Sequence variants of a nanobody against a Campylobacter heme iron utilization protein

The target is a Campylobacter heme iron utilization protein of the ChuX/HutX family.

Target sequence: MREKIKALLERNPKISLGEIAKELNISDYEVLLNLPEELCKAAGGERFGEVIKELEGWGEVLFVKNTPNFIIEFRTKIPSGRNAQGFYNFGMGAKGEESHGLGILGGHLRADAIEKIFFVTQTFMGLVTKSVQFYDKNGENIFKIYVARDEKRELSPTQVKAFEEFKAKL

Starting nanobody, numbered sequentially along the chain: EVQLVESGGGLVQPGGSLTLSCAASGFTFSNYAFAWYRQAPGKKRELVAFILADGFTKYMDSVKGRFTISRDNAKNSVYLQMNSLRAEDTAVYYCAARLEHDNDISWGQGTLVTVSS

Modelled complex:
Amino acid sequence: MREKIKALLERNPKISLGEIAKELNISDYEVLLNLPEELCKAAGGERFGEVIKELEGWGEVLFVKNTPNFIIEFRTKIPSGRNAQGFYNFGMGAKGEESHGLGILGGHLRADAIEKIFFVTQTFMGLVTKSVQFYDKNGENIFKIYVARDEKRELSPTQVKAFEEFKAKL
Amino acid sequence: EVQLVESGGGLVQPGGSLTLSCAASGFTFSNYAFAWYRQAPGKKRELVAFILADGFTKYMDSVKGRFTISRDNAKNSVYLQMNSLRAEDTAVYYCAARLEHDNDISWGQGTLVTVSS
Repeated sequence: MREKIKALLERNPKISLGEIAKELNISDYEVLLNLPEELCKAAGGERFGEVIKELEGWGEVLFVKNTPNFIIEFRTKIPSGRNAQGFYNFGMGAKGEESHGLGILGGHLRADAIEKIFFVTQTFMGLVTKSVQFYDKNGENIFKIYVARDEKRELSPTQVKAFEEFKAKL
Repeated sequence: EVQLVESGGGLVQPGGSLTLSCAASGFTFSNYAFAWYRQAPGKKRELVAFILADGFTKYMDSVKGRFTISRDNAKNSVYLQMNSLRAEDTAVYYCAARLEHDNDISWGQGTLVTVSS
């Protein structure tokens, strides 16, 4: 599988992950597992606490969730959170208080359902993207965090540095 | 399903101009990003220009100042105005469409541009 994906990338270096999945008749998860290390490295789901703490330090990022009928995108900081009642709770303070401000990410994530966390470099129509993508034990995407862009569509240099430094330690 | 049909290709002399059109259907045009790609015989498909839903554009270096990508949301169409054409611009030109942060990309069938003295 890795060699087939490498051959597609050599023929079309800007091929999308969705196009690779379609061409080879495999899932997005299987594509991510088989990408060259320069494009994708994975952490096990047990490292979620380490990864989410890193993302808290990135400042404003883009949160994305894709479904066939709803693509959710919004700019947010990753708030602090805590484990309680079987969930990781975004925006929950040390005393169990929850955030109520505008633009503050809230929610409840079953962190123990995470199988893989991918650090992905890919191209969107000639724009390089860098994202942290969370997949469950069924190989389904839970959500994605993209490195932020400025008004000229350039990636945040600070976040790119943090992304690559964390990815290098995997 | 996104459907894309390119037109406007043809034979043109060096220094000439062409306008390529891409008619889009089967989706909400205004939410999509569009790109023009080209592929010369024996070469890799390469990005020429793209336009995002908000109108942001970008061009490959070799076409900057000569080519202009535009979109008309009312006509569900994307255009590539090609000026000062050169022999190296000879290729099949493809329109592509994609929602930002979607993994899927849709392709047209292509339109041939031949620049020949």

All structures and shifts in binding described here are computational predictions, and none has been observed in an experiment.

The first mutant, F56→P in CDR2 of the binder, is predicted to bind worse than the starting design. F56 lies against target K152 and R153, whose long side chains offer a surface for an aromatic ring. With proline, the complex cannot be modelled reliably. Loss of the ring or a constrained loop backbone could be responsible. The starting design remains the running best.

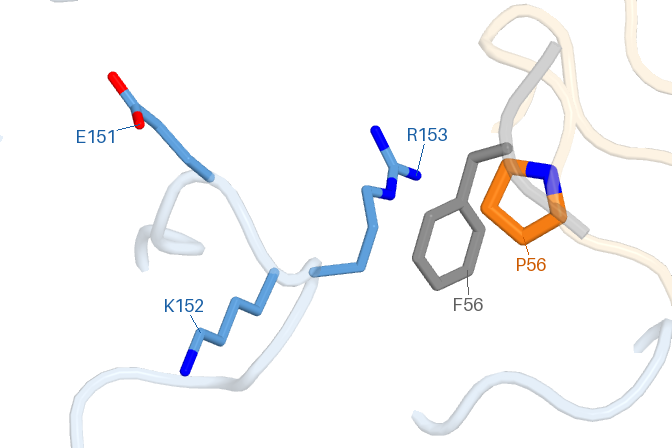
F56→P beside target E151, K152 and R153, with the old side chain in gray, the new one in orange and target residues in blue. Only one of the repeated predictions is pictured each time, with dashes for its possible hydrogen bonds; the description keeps to bonds found in a majority of the models.

R98→V, in CDR3, is expected to leave affinity about the same. Valine rests against target F124 and M125, as arginine does, so a short hydrophobic side chain appears sufficient to reach this nonpolar patch. Elsewhere, binder W107 loses its hydrogen bond to target E19. The change is not kept.

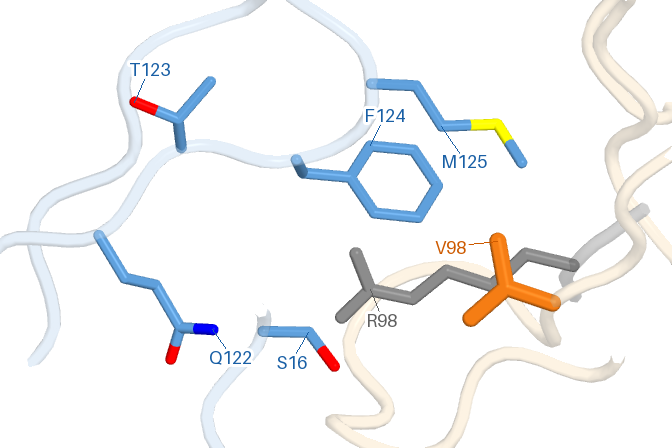
R98→V with target S16, Q122, F124 and M125.

The CDR2 change K58→R makes little difference to predicted binding. Lysine only grazes target L127, whereas arginine forms a hydrogen bond to the backbone of target K152 and a salt bridge with target E154. Binder R98 meanwhile loses its packing against target M125. That loss, or the cost of drawing charged groups out of water, may offset the new bonds. K58 is retained.

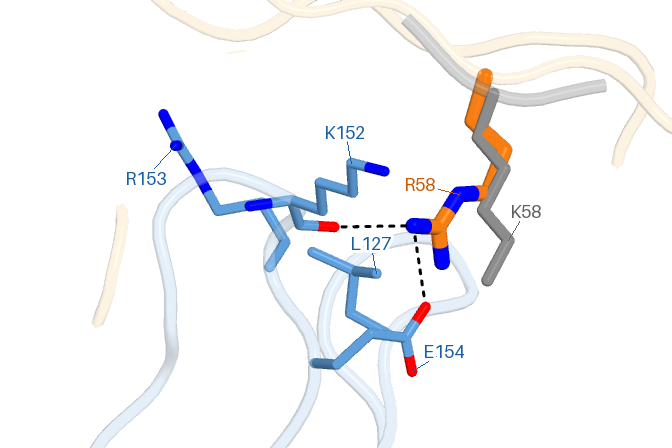
K58→R with target L127, K152, R153 and E154.

With E100→R in CDR3, the nanobody is predicted to bind about as well as the running best. Both side chains lie against target F124. Arginine also packs against target E73 and forms a salt bridge with it, and binder N103 gains contact with target G18. The position seems to accept either charge, perhaps because the contact with F124 survives. The change is set aside.

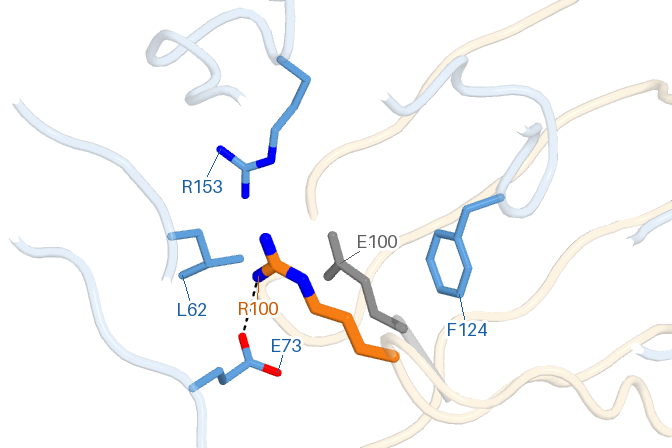
E100→R with target L62, E73, F124 and R153.

L52→K, in CDR2, is expected to reduce affinity. Leucine sits against target R153, and lysine would bring a positive charge close to that positively charged side chain. Repulsion is a plausible cause, although the mutant yields no dependable binding geometry in which to check it. The running best is unchanged.

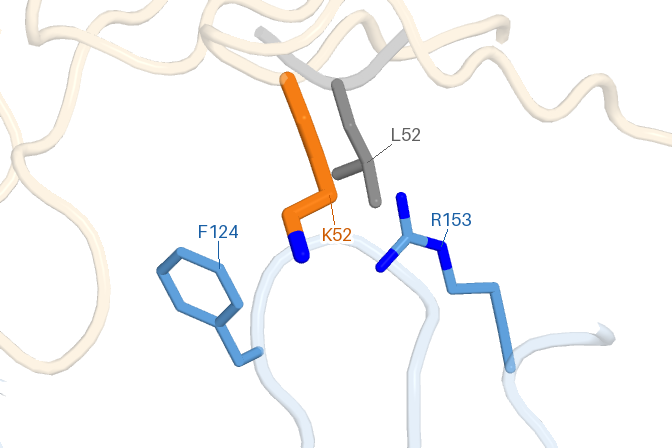
L52→K with target F124 and R153.

Predicted affinity stays roughly level with N103→D in CDR3. Asparagine hydrogen-bonds to target D28, while aspartate places a like charge beside it and forms a backbone hydrogen bond with target S16. Binder K44 also loses its hydrogen bond to the backbone of target E10. These contacts look unfavorable on balance and do not readily explain the neutral result. N103 stays.

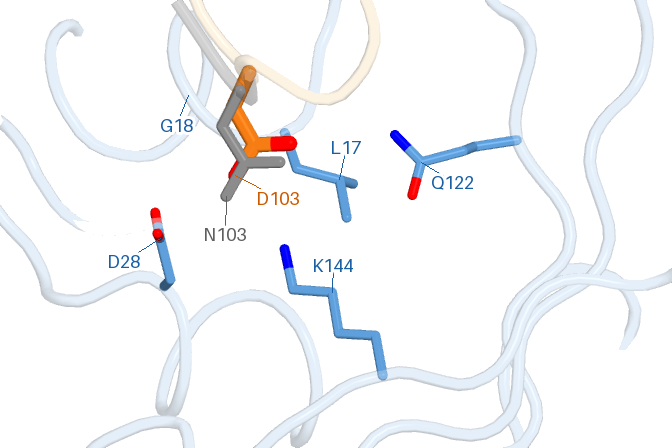
N103→D with target L17, G18, D28, Q122 and K144.

The CDR3 mutant L99→W is predicted to bind worse. Leucine makes a hydrophobic contact with I71 on a strand of the target. With tryptophan, the nanobody cannot be placed on the target with confidence, possibly because the much larger indole ring does not fit there. The change is dropped.

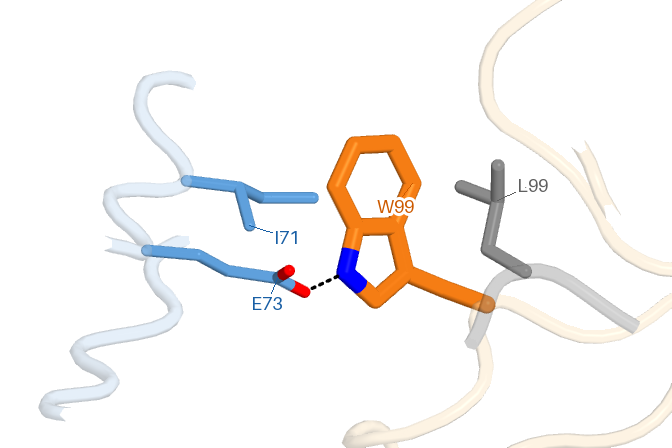
L99→W with target I71 and E73.

L52→Y is expected to reduce affinity relative to the running best. It replaces the leucine lying against target R153 with a bulky aromatic residue, and no trustworthy arrangement of the complex results. Tyrosine can stack on arginine in other settings, but this part of CDR2 may lack the room. Leucine is retained.

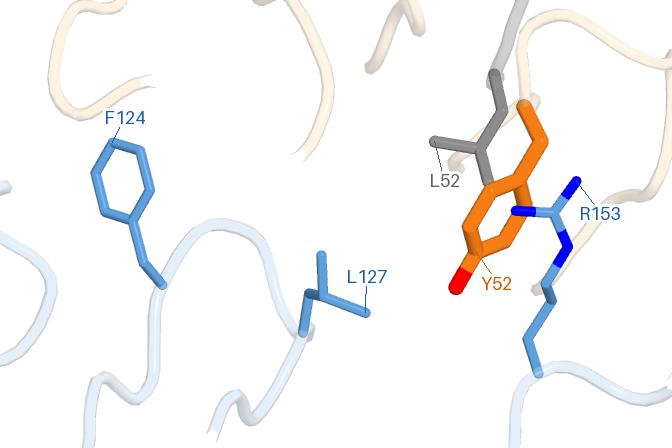
L52→Y with target F124, L127 and R153.

For L52→I, the prediction is worse binding. The modelled complex is too uncertain to show whether leucine's contact with target R153 survives. Isoleucine matches leucine in size and is similarly hydrophobic, but it branches closer to the backbone, which suggests that shape matters at this position. The starting design is still the running best.

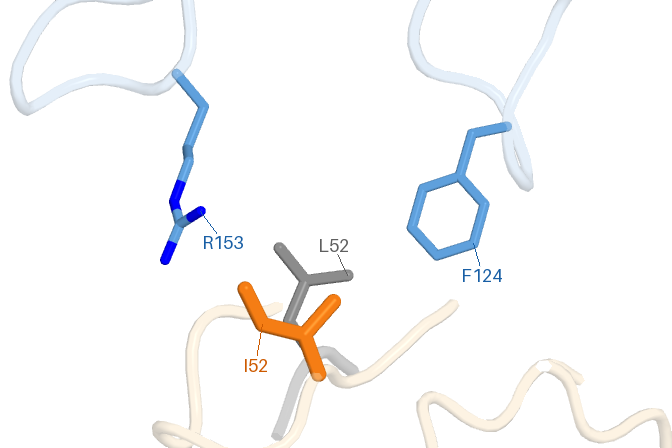
L52→I with target F124 and R153.

R98→Q, in CDR3, is expected to enhance affinity. Arginine contacts target F124 and M125, whereas glutamine keeps only F124. Elsewhere, binder A33 gains packing against M125, and binder N103 gains a hydrogen bond to target Q122. Removing the positive charge is unlikely to be the whole explanation, since valine does so without benefit. A neutral, polar side chain of intermediate length may let the surrounding loops settle more favorably. This mutant becomes the running best.

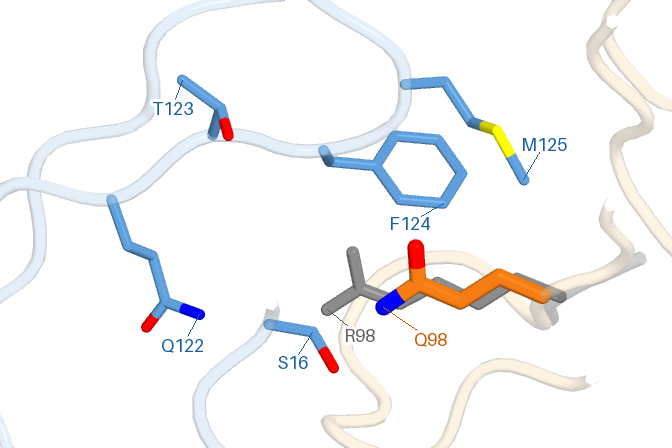
R98→Q with target S16, Q122, F124 and M125.

Adding I105→Q, also in CDR3, has no appreciable effect on predicted binding. Isoleucine leans on E19 in a target helix, while glutamine only brushes target S16, E19, K22 and M125. The hydrophobic packing at this position therefore seems to contribute little. The change is not carried forward.

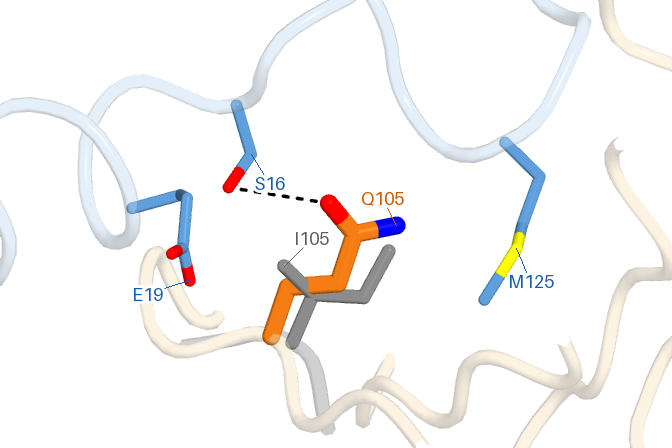
I105→Q with target S16, E19 and M125.

The CDR1 mutant N31→I, built on R98→Q, is predicted to bind better. Neither asparagine nor isoleucine makes a persistent contact with the target, and the differences lie elsewhere. Binder L52 regains the packing against target R153 seen in the starting design, binder E100 forms a salt bridge with R153, and binder D102 hydrogen-bonds to target N66. Binder H101 loses its packing against target E73. The effect is presumably indirect, perhaps through loop conformation, but the contacts do not establish how. The running best is now N31→I/R98→Q.

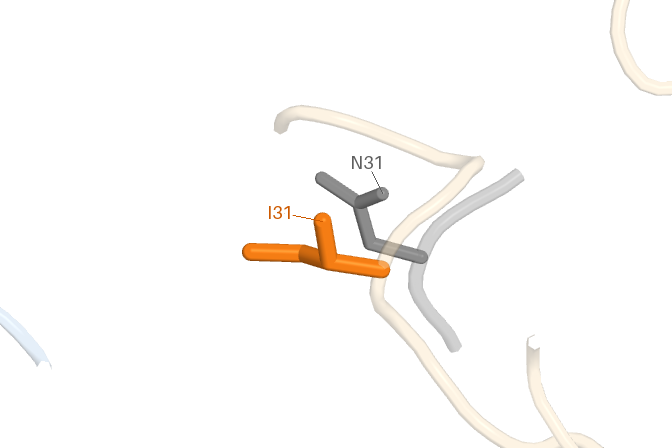
N31→I, with no target residue near enough to be drawn.

On this background, L52→D in CDR2 is expected to enhance affinity. Leucine here touches target F124 and R153, and aspartate exchanges that packing for a salt bridge with R153, while binder E100 loses its own bridge to that arginine. Packing is gained between binder F50 and target F124, binder F56 and target K152, and binder Q98 and target M125.

A short acidic side chain plausibly complements R153 without crowding its neighbors. This reading fits the poorer predictions for positive lysine, bulky tyrosine and β-branched isoleucine, although those were made on the starting design. N31→I/L52→D/R98→Q becomes the running best.

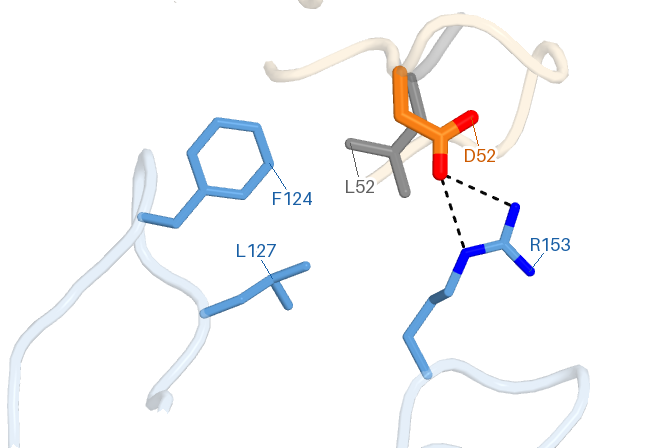
L52→D with target F124, L127 and R153.

With N103→Y in CDR3, the nanobody is predicted to bind worse. In the running best, asparagine nestles against target L17 and D28, hydrogen-bonds to target D28 and Q122, and shares a backbone-to-backbone hydrogen bond with target G18. Tyrosine preserves the packing and the backbone bond, adds packing against Q122 and hydrogen-bonds to target Q133, but gives up the hydrogen bonds to D28 and Q122. Since aspartate was tolerated in the starting design without bonding to D28, the size of the ring may matter along with the lost bonds. The change is not kept.

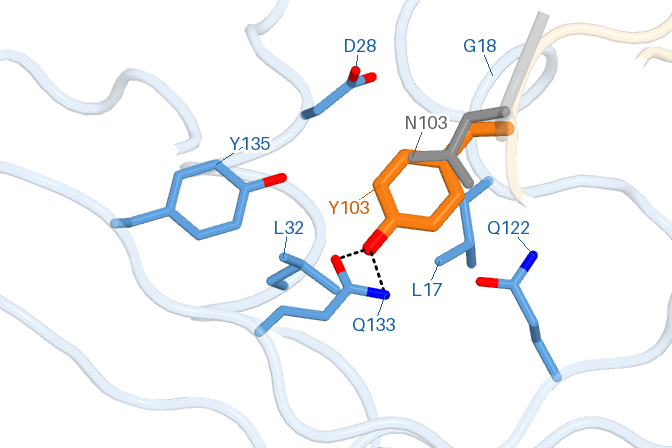
N103→Y with target L17, G18, D28, Q122 and Q133.

F50→W, in CDR2, is expected to reduce affinity sharply. Both rings lie against the hydrophobic patch formed by target F124, M125 and L127, and the mutant even gains a salt bridge between binder K58 and target E154. The contacts do not account for so large a decline. One possibility is that the bigger ring reaches the same partners only with strain. F50 is retained.

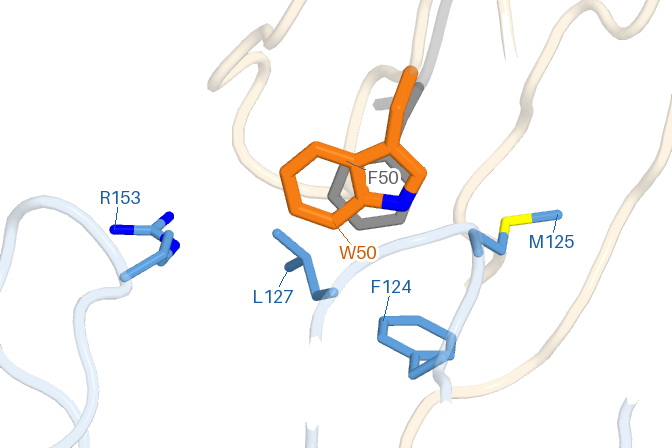
F50→W with target F124, M125, L127 and R153.

The best design overall is N31→I/L52→D/R98→Q. It is predicted to bind far better than the starting nanobody, and its interface is modelled with moderate confidence.

Final sequence: EVQLVESGGGLVQPGGSLTLSCAASGFTFSIYAFAWYRQAPGKKRELVAFIDADGFTKYMDSVKGRFTISRDNAKNSVYLQMNSLRAEDTAVYYCAAQLEHDNDISWGQGTLVTVSS

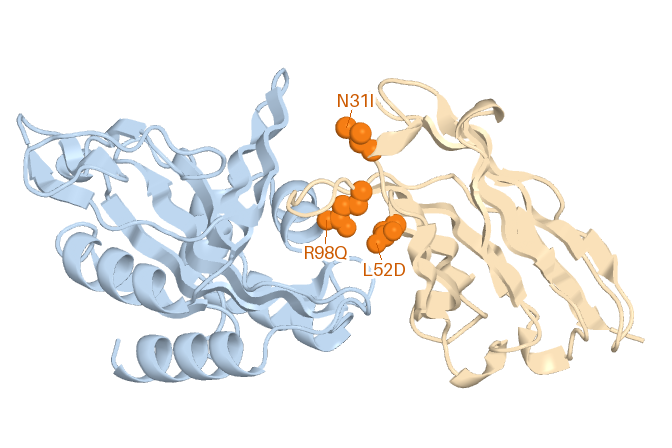
The whole final complex, with the target in pale blue, the binder in pale orange and the side chains of N31→I/L52→D/R98→Q as orange spheres.

The predictions favor a binder that covers the target's hydrophobic F124, M125 and L127 and complements the neighboring R153. Phenylalanine at binder position 50 spans the hydrophobic patch, supported by A33, A35, E100 and position 98, where glutamine is preferred to arginine or valine. Target R153 is best served by a short acidic residue at binder position 52, together with the ring of binder F56, which also lies along target K152.

In CDR3, the predictions favor a compact polar residue at position 103, where asparagine bonds to target G18, D28 and Q122. Binder H101 packs against target L62, V64 and Y146 and hydrogen-bonds to target N66, E73 and K144, while framework W107 engages target E19, though neither binder position was varied. Away from direct contact, isoleucine is preferred to asparagine at binder position 31. The changes tried at positions 58, 100 and 105 make little difference, even when they add a salt bridge. For predicted affinity, the binder residues to avoid are larger aromatics at positions 50, 52, 99 and 103, above all tryptophan at 50, along with lysine or isoleucine at 52 and proline at 56.